Designing a minibinder for a Vibrio DUF1330 protein

The target, a DUF1330 domain-containing protein from Vibrio: MYLFCRQSVQDYQVWQDFFRVSTVVYEEAGLILKNVWKGESNNVFIIFKVENVKVAKAFIKSPATEKHREKAGVLTNEMHFMEEI

The starting binder, a helical design of 92 residues: NEAVAAASLRSSIRALENSGGNDDDAIDDVVERLQDLPDIAFDKVFDFFEEKRKKGESVNSEEVEKLRKEIIEEVAQLALEEFEKELEEEAQ

Co-folded model of the target and the binder:
Amino acid sequence: MYLFCRQSVQDYQVWQDFFRVSTVVYEEAGLILKNVWKGESNNVFIIFKVENVKVAKAFIKSPATEKHREKAGVLTNEMHFMEEI
Amino acid sequence: NEAVAAASLRSSIRALENSGGNDDDAIDDVVERLQDLPDIAFDKVFDFFEEKRKKGESVNSEEVEKLRKEIIEEVAQLALEEFEKELEEEAQ
């Protein structure tokens, strides 16, 4: 199971600096970073491996996690849980 | 530190998945322990990064690992405090 994220960000450098350290928190919630891409127009694309979907969904819905995305400058956040076919 | 590693949420999540991952009660217990992780963890990450940015310093991997351990310990400590509070409320 994987989690795909597309985020539009206010400032790529601020977001990248914040994200680089935040992976220790994501790992504790069972979200293992696989790839990060810089897209056009201040978009970023992220794939995590998900160790447990129910736990991951609870983590990403937490108000503090939402506030953290705001502090990193995330303006929009599109997420999809995916399985390999 | 073996006690800290055993208490980590990630270790609990992996154990659930290795045992089949279908025990809803066990999953709910992990989700309850997860409640404190975002509040504590992201504030600590933000503060750590702001200090590095203000000083113009690079991120040291040993400092990041120390930060990870501090987060795990604080989350575990809060879970213990909540358990003790629940026992006191049930005794009333």

The site is mostly helical. The target offers hydrophobic side chains, including Phe18, Val21, Val25, Ala29, Val55 and Phe59, among polar ones such as Glu28, Glu51, Lys54 and His68. All structures here are computed, so every effect on binding is a prediction, not a measurement.

Each candidate mutates the baseline, the best design so far. Mutated residues belong to the binder, and the residues they contact belong to the target.

Is predicted binding worse or better with Leu9Ile+Val45Ile+Phe48Tyr? Leu9 lies against Glu28, and the other two touch Val21. Better, and this becomes the baseline. Ile9 keeps its contacts, Tyr48 has no steady partner, and Ile45 now reaches Phe18, Ser22 and His68 as well as Val21. Its extra carbon may fill space, though credit cannot be divided among the three.

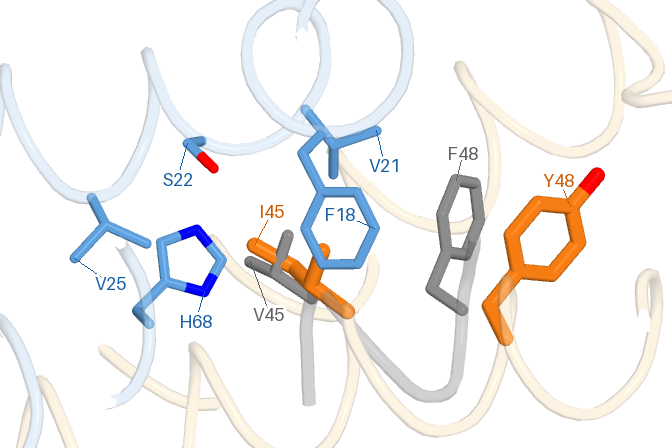
Val45Ile and Phe48Tyr with target Phe18, Val21, Ser22 and His68; old side chains are gray, new ones orange and target residues blue. Only one of the repeated predictions is pictured each time, with dashes for its possible hydrogen bonds; a bond that most other predictions lack is treated as absent in the text.

Does Val75Ala weaken or strengthen modelled binding? Val75, in the binder's fourth helix, rests on Glu28. Neither; it holds steady, and the baseline stays. Alanine still reaches Glu28, so a small side chain seems sufficient in this setting.

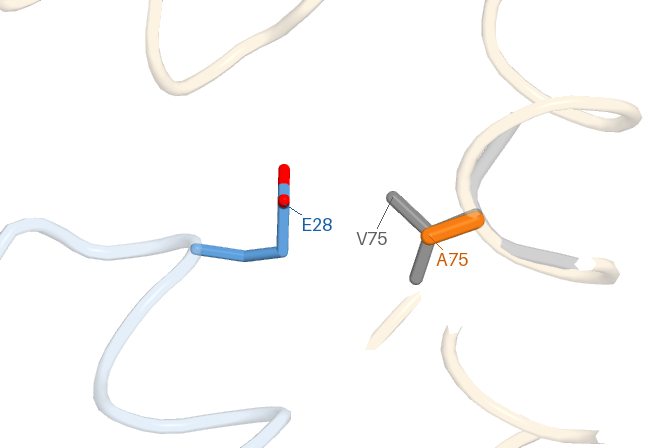
Val75Ala beside target Glu28.

After Arg10Tyr+Phe42His+Ile71Leu, how well should the binder bind? Arg10 contacts Glu28 and forms a salt bridge with Glu51, Phe42 sits among Val25, Tyr26, Phe59 and His68, and Ile71 touches Val24. Probably far less well. No reliable complex emerges, so contacts cannot say why, although removing arginine's charge beside two glutamates is a plausible cost.

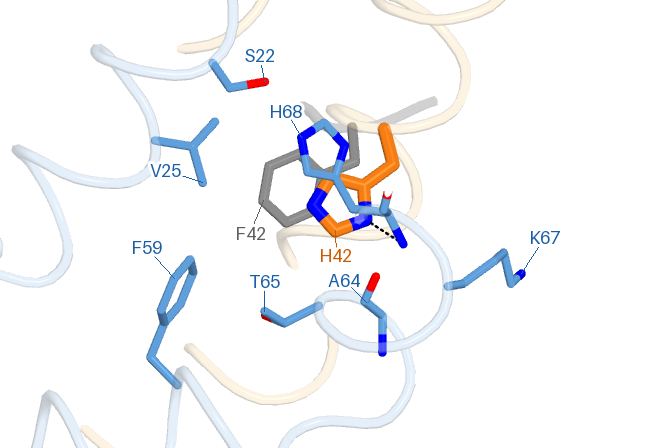
Phe42His with target Val25, Phe59, Thr65 and His68.

Is Glu17Ile predicted to be favourable or unfavourable? The binder's Glu17 lies against Glu51 and hydrogen-bonds to Asn52. Unfavourable. Isoleucine only grazes Asn52, and the binder's Ile9 loses its hold on Glu28. A branched hydrophobic group may suit this polar edge poorly.

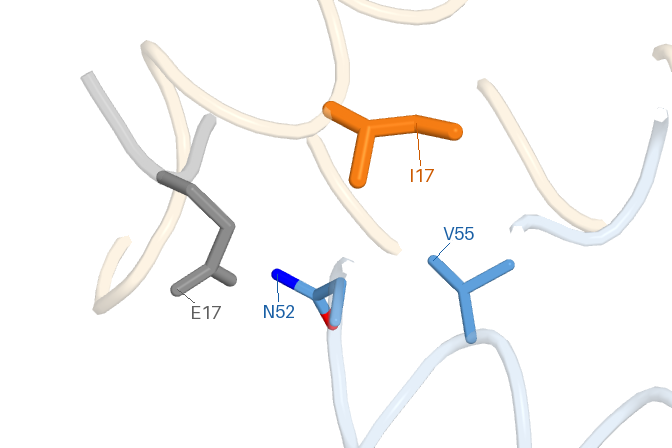
Glu17Ile near target Asn52 and Val55, with the old binder laid onto the new pose.

What is the expected net effect of Glu17Ala+Asp39Glu+Val59Ile? Glu17 bonds to Asn52, while Asp39 and Val59 just brush the target's Ala64 and Asp17, respectively. No net effect, so the baseline stays. Ala17 has no steady contact and the other two remain marginal. Unless they compensate, the Asn52 bond is dispensable, and losing it would not alone explain the isoleucine result.

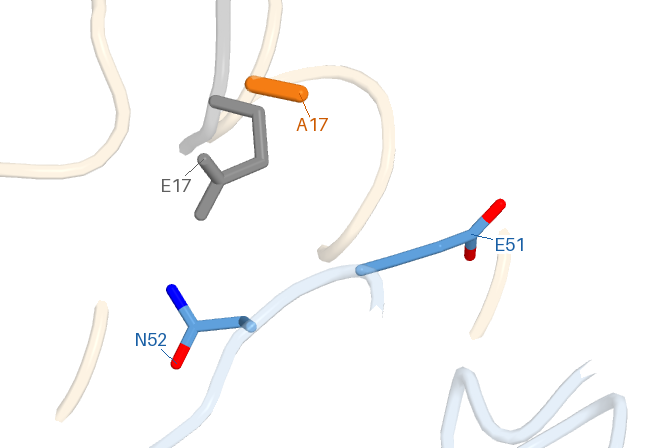
Glu17Ala with target Glu51 and Asn52.

Is the Phe42Gly variant's predicted binding stronger or weaker? The ring of Phe42 contacts Val25, Tyr26, Phe59, Ala64, Thr65 and His68. Stronger, and it becomes the baseline. Glycine hardly touches the target, but the binder's Pro38, one turn away, gains contact with Ala64 and Thr65. Glycine usually destabilises helices, yet removing the ring may let this one settle closer.

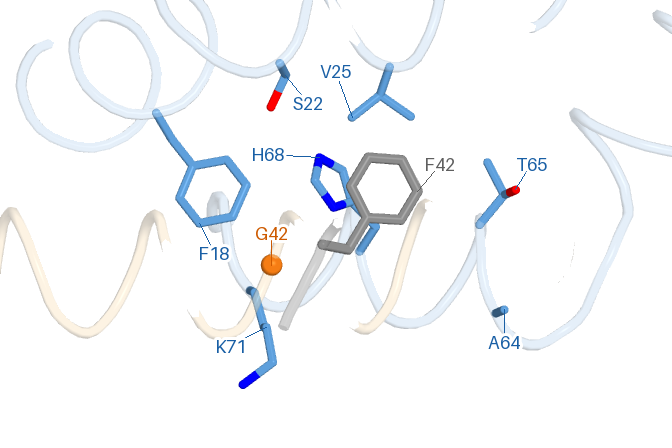
Phe42Gly with target Phe18, Val25, Ala64, Thr65 and His68.

Is modelled binding worse or better with Ile27Val+Pro38Glu+Glu74Ile? Ile27 touches Lys54 and Val55, Glu74 has no steady partner, and Pro38 meets Phe59, Ala64, Thr65 and His68, bonding to the last through its backbone. Far better, and all three are carried forward. Val27 keeps both contacts, and Ile74 makes no lasting one. Glu38 retains proline's contacts and adds a side-chain hydrogen bond to His68. That bond and a more regular helix are plausible reasons, but the mutation is not tested alone.

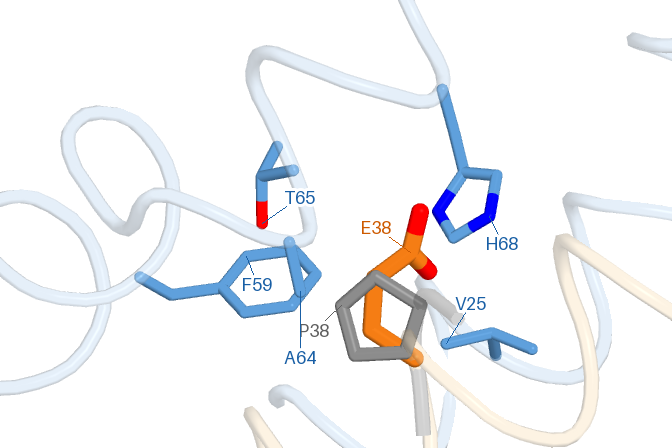
Pro38Glu with target Phe59, Ala64, Thr65 and His68.

Should Leu34Glu+Glu38Met+Phe49Leu weaken or strengthen binding? Leu34 covers Ala29 and Phe59, Glu38 bonds to His68, and Phe49 meets Asp17, Phe18 and Val21. The prediction is that it weakens. Met38 packs widely but loses the His68 bonds, Leu49 no longer reaches Val21, and Glu34 puts charge against a hydrophobic patch. Any of these could contribute.

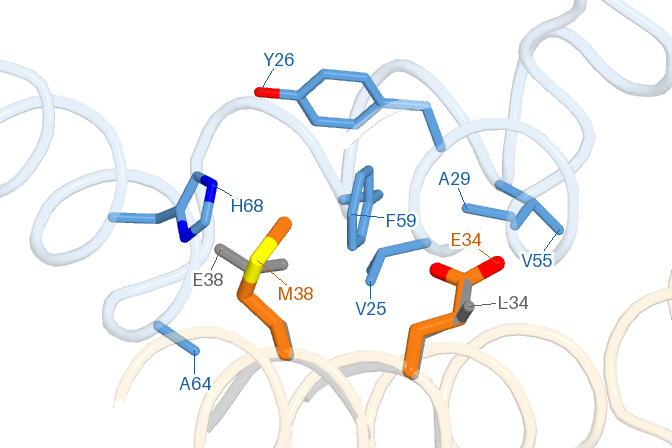
Glu38Met and Leu34Glu with target Val25, Ala29, Phe59 and His68.

How well is the binder expected to bind after Leu16Phe+Leu34Val+Phe46Trp? Leu16 skims Asn52 and Val55, Leu34 covers Ala29 and Phe59, and Phe46 touches Phe18 and Lys71. Probably far less well. Phe16 remains marginal, Val34 keeps both partners, and Trp46 loses Phe18. Contacts also vanish elsewhere, suggesting that the new shapes disturb the overall fit.

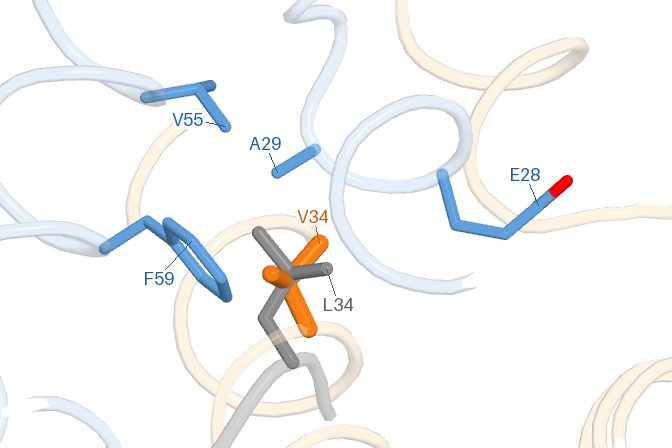
Leu34Val with target Ala29, Val55 and Phe59.

On the present baseline, does Val75Ala look favourable or unfavourable? Val75 still rests on Glu28. Unfavourable, in the model. Alanine keeps that contact, but the binder's Ile9 stops packing against Glu28 and its Glu38 loses the side-chain bond to His68. A mutation that was neutral earlier can apparently matter once its surroundings change.

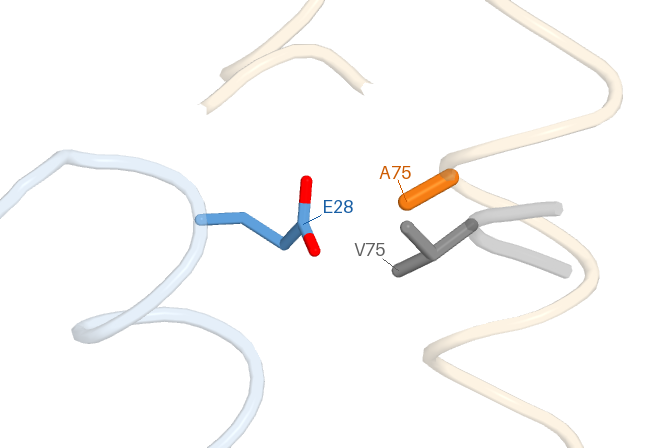
Val75Ala on the newer baseline, beside target Glu28.

What net effect is predicted for Arg14Trp+Glu38Lys+Ala41Ser? Arg14 pairs with Glu51, Glu38 bonds to His68, and Ala41 brushes Val25. A large net loss. The binder adopts a different pose, with none of the new residues in steady contact. Reversing the charge at 38, near the target's Lys67 and Lys71, is one possible cause.

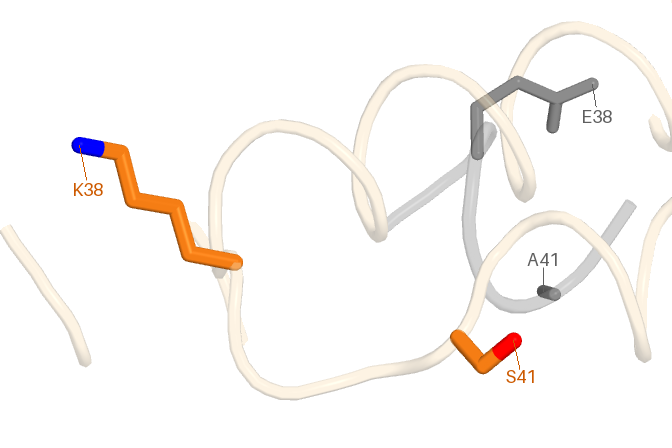
Glu38Lys and Ala41Ser, with the old binder laid onto the new pose and no target residue near enough to draw.

Stronger or weaker: which describes modelled binding with Ile13Phe? Ile13, in the second helix, fits against Ala29 and Val55. Much weaker. The ring keeps Val55 but trades Ala29 for the polar Glu51 and Asn52, and the bond from the binder's Glu38 side chain to His68 disappears. The space seems too tight for phenylalanine.

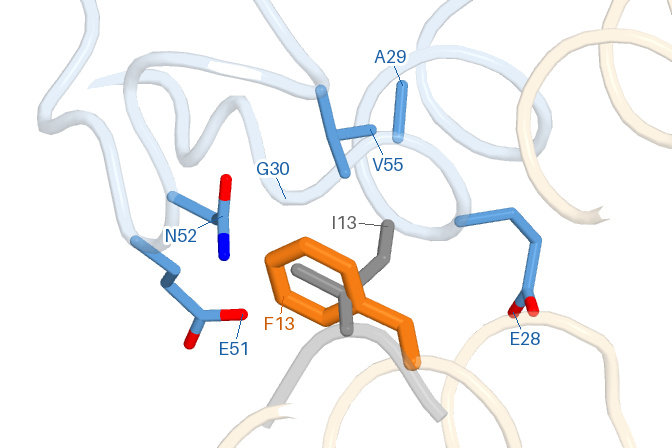
Ile13Phe with target Ala29, Glu51, Asn52 and Val55.

Is binding predicted to be worse or better with Ile9Tyr+Arg10Asn+Ile45Met? Ile9 and Arg10 both hold Glu28, Arg10 also pairs with Glu51, and Ile45 covers Phe18 and Val21. Far worse. Met45 keeps its partners and adds His68, but Tyr9 makes only glancing contact, Asn10 has no steady partner, and the binder's Arg14 releases Glu51. The second helix's lost grip is the likeliest cause.

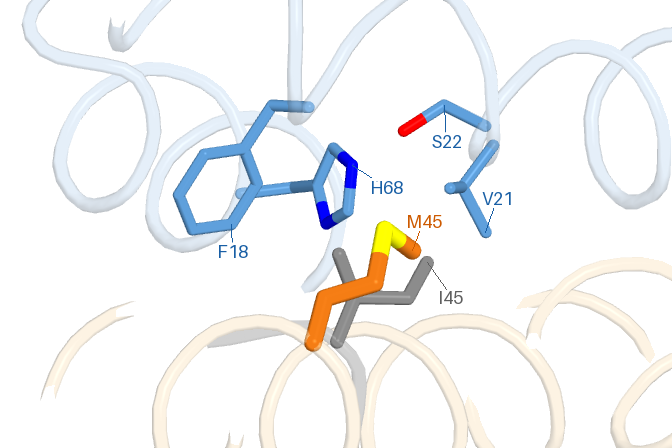
Ile45Met with target Phe18, Val21 and His68.

Does Ser61Asp weaken or strengthen computed binding? Ser61, in the fourth helix, only grazes Arg20. Neither; it is steady, and the baseline stays. Aspartate does form a salt bridge with Arg20, but at an exposed edge such a pair may only replace interactions with water.

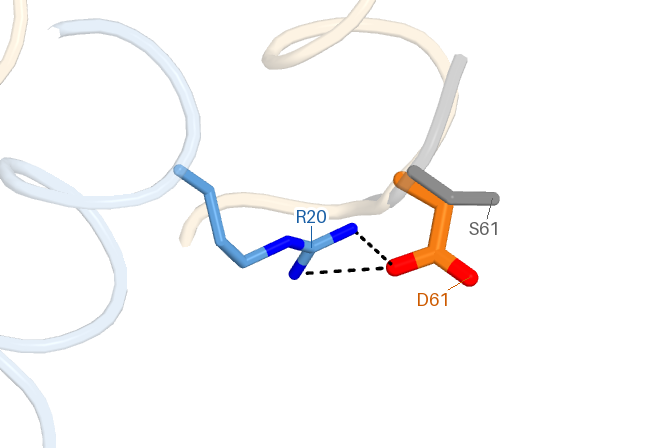
Ser61Asp beside target Arg20.

After Asp39Met, how well should the binder bind? Asp39 now touches Ala64 and forms a salt bridge with Lys67. Probably less well. Methionine keeps Ala64 but cannot pair with lysine. Negative charge seems useful here, consistent with the earlier tolerance of glutamate.

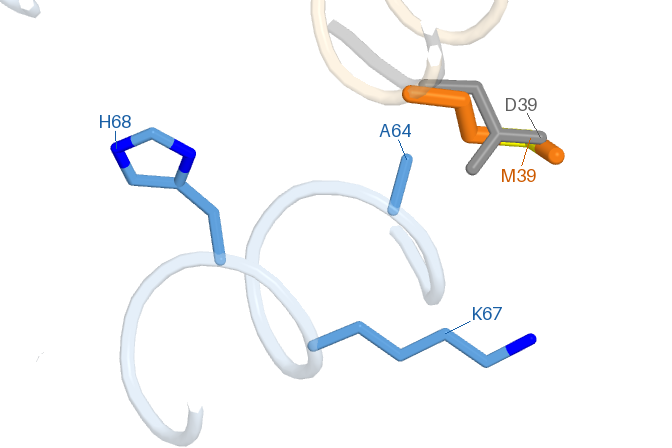
Asp39Met with target Ala64, Lys67 and His68.

Is Arg14Asn+Asp43Glu+Ile45Thr expected to be favourable or unfavourable? Arg14 pairs with Glu51, Asp43 bonds to Lys67, His68 and Lys71, and Ile45 covers Phe18 and Val21. Neither; it looks neutral, and the baseline stays. Thr45 preserves the packing, while Asn14 and Glu43 scarcely reach the target. The contacts do not explain why losing several salt bridges costs so little.

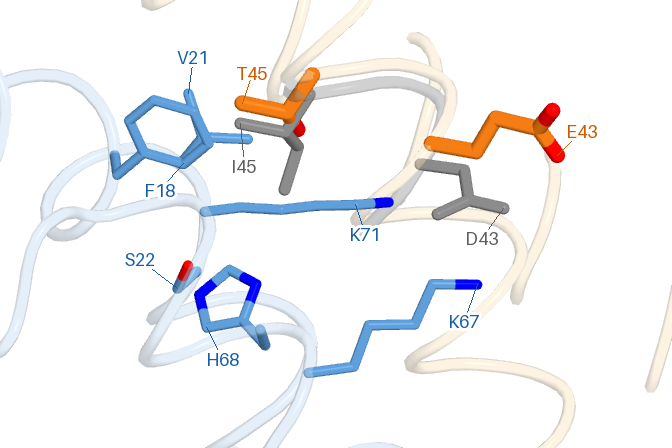
Ile45Thr and Asp43Glu with target Phe18, Val21, Lys67, His68 and Lys71.

What is the modelled net effect of Arg10Leu+Phe46Leu+Leu67Lys? Arg10 holds Glu28 and Glu51, Phe46 touches Phe18 and Lys71, and the binder's Leu67 rests on Val21. A large net loss, with no dependable pose to inspect. Every candidate replacing Arg10 fares far worse, which suggests it matters, though each carries other mutations too.

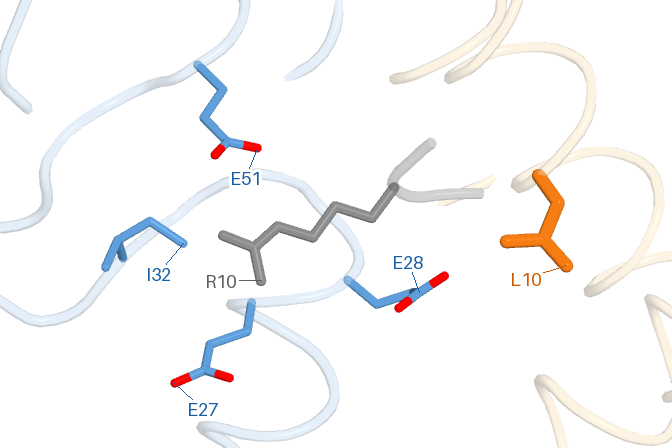
Arg10Leu near target Glu28 and Glu51, with the variant laid onto the baseline's pose.

The best design overall carries Leu9Ile+Ile27Val+Pro38Glu+Phe42Gly+Val45Ile+Phe48Tyr+Glu74Ile and is predicted to bind far better than the start, with a confidently modelled interface.

Its sequence: NEAVAAASIRSSIRALENSGGNDDDAVDDVVERLQDLEDIAGDKIFDYFEEKRKKGESVNSEEVEKLRKEIIEIVAQLALEEFEKELEEEAQ

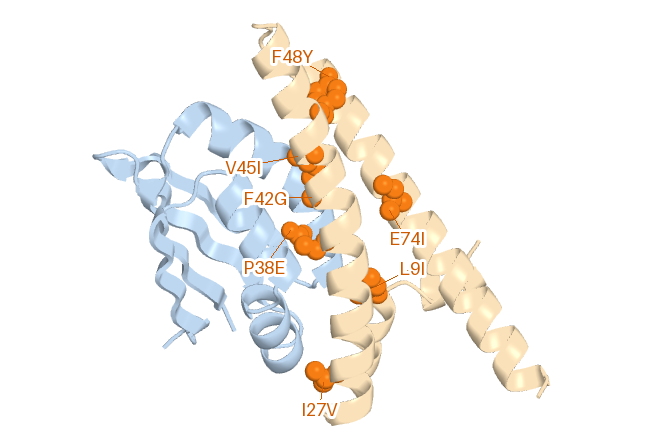
The final complex, with the target pale blue, the binder pale orange and side chains that differ from the start as orange spheres.

The predictions favour well-fitted hydrophobic side chains across the middle of the site: binder Ile13 and Leu34 at target Ala29, Val55 and Phe59, and binder Ile45, Phe46 and Phe49 around target Phe18 and Val21. Position 45 appears to accept threonine too. Single mutations support isoleucine over phenylalanine at 13, glycine over phenylalanine at 42 and, in the final setting, valine over alanine at 75.

Around that centre, they favour binder Ile9 and Arg10 at target Glu28, with the arginine also reaching Glu51, and acidic residues at binder 38 and 39 facing target His68 and Lys67. The evidence for 9, 10 and 38 comes from combined mutations. Salt bridges from binder 14, 43 and 61 look optional. The predictions argue against isoleucine at binder 17, against giving up the charges at 10, 38 or 39, and against assuming that a larger side chain or an extra contact means a better fit.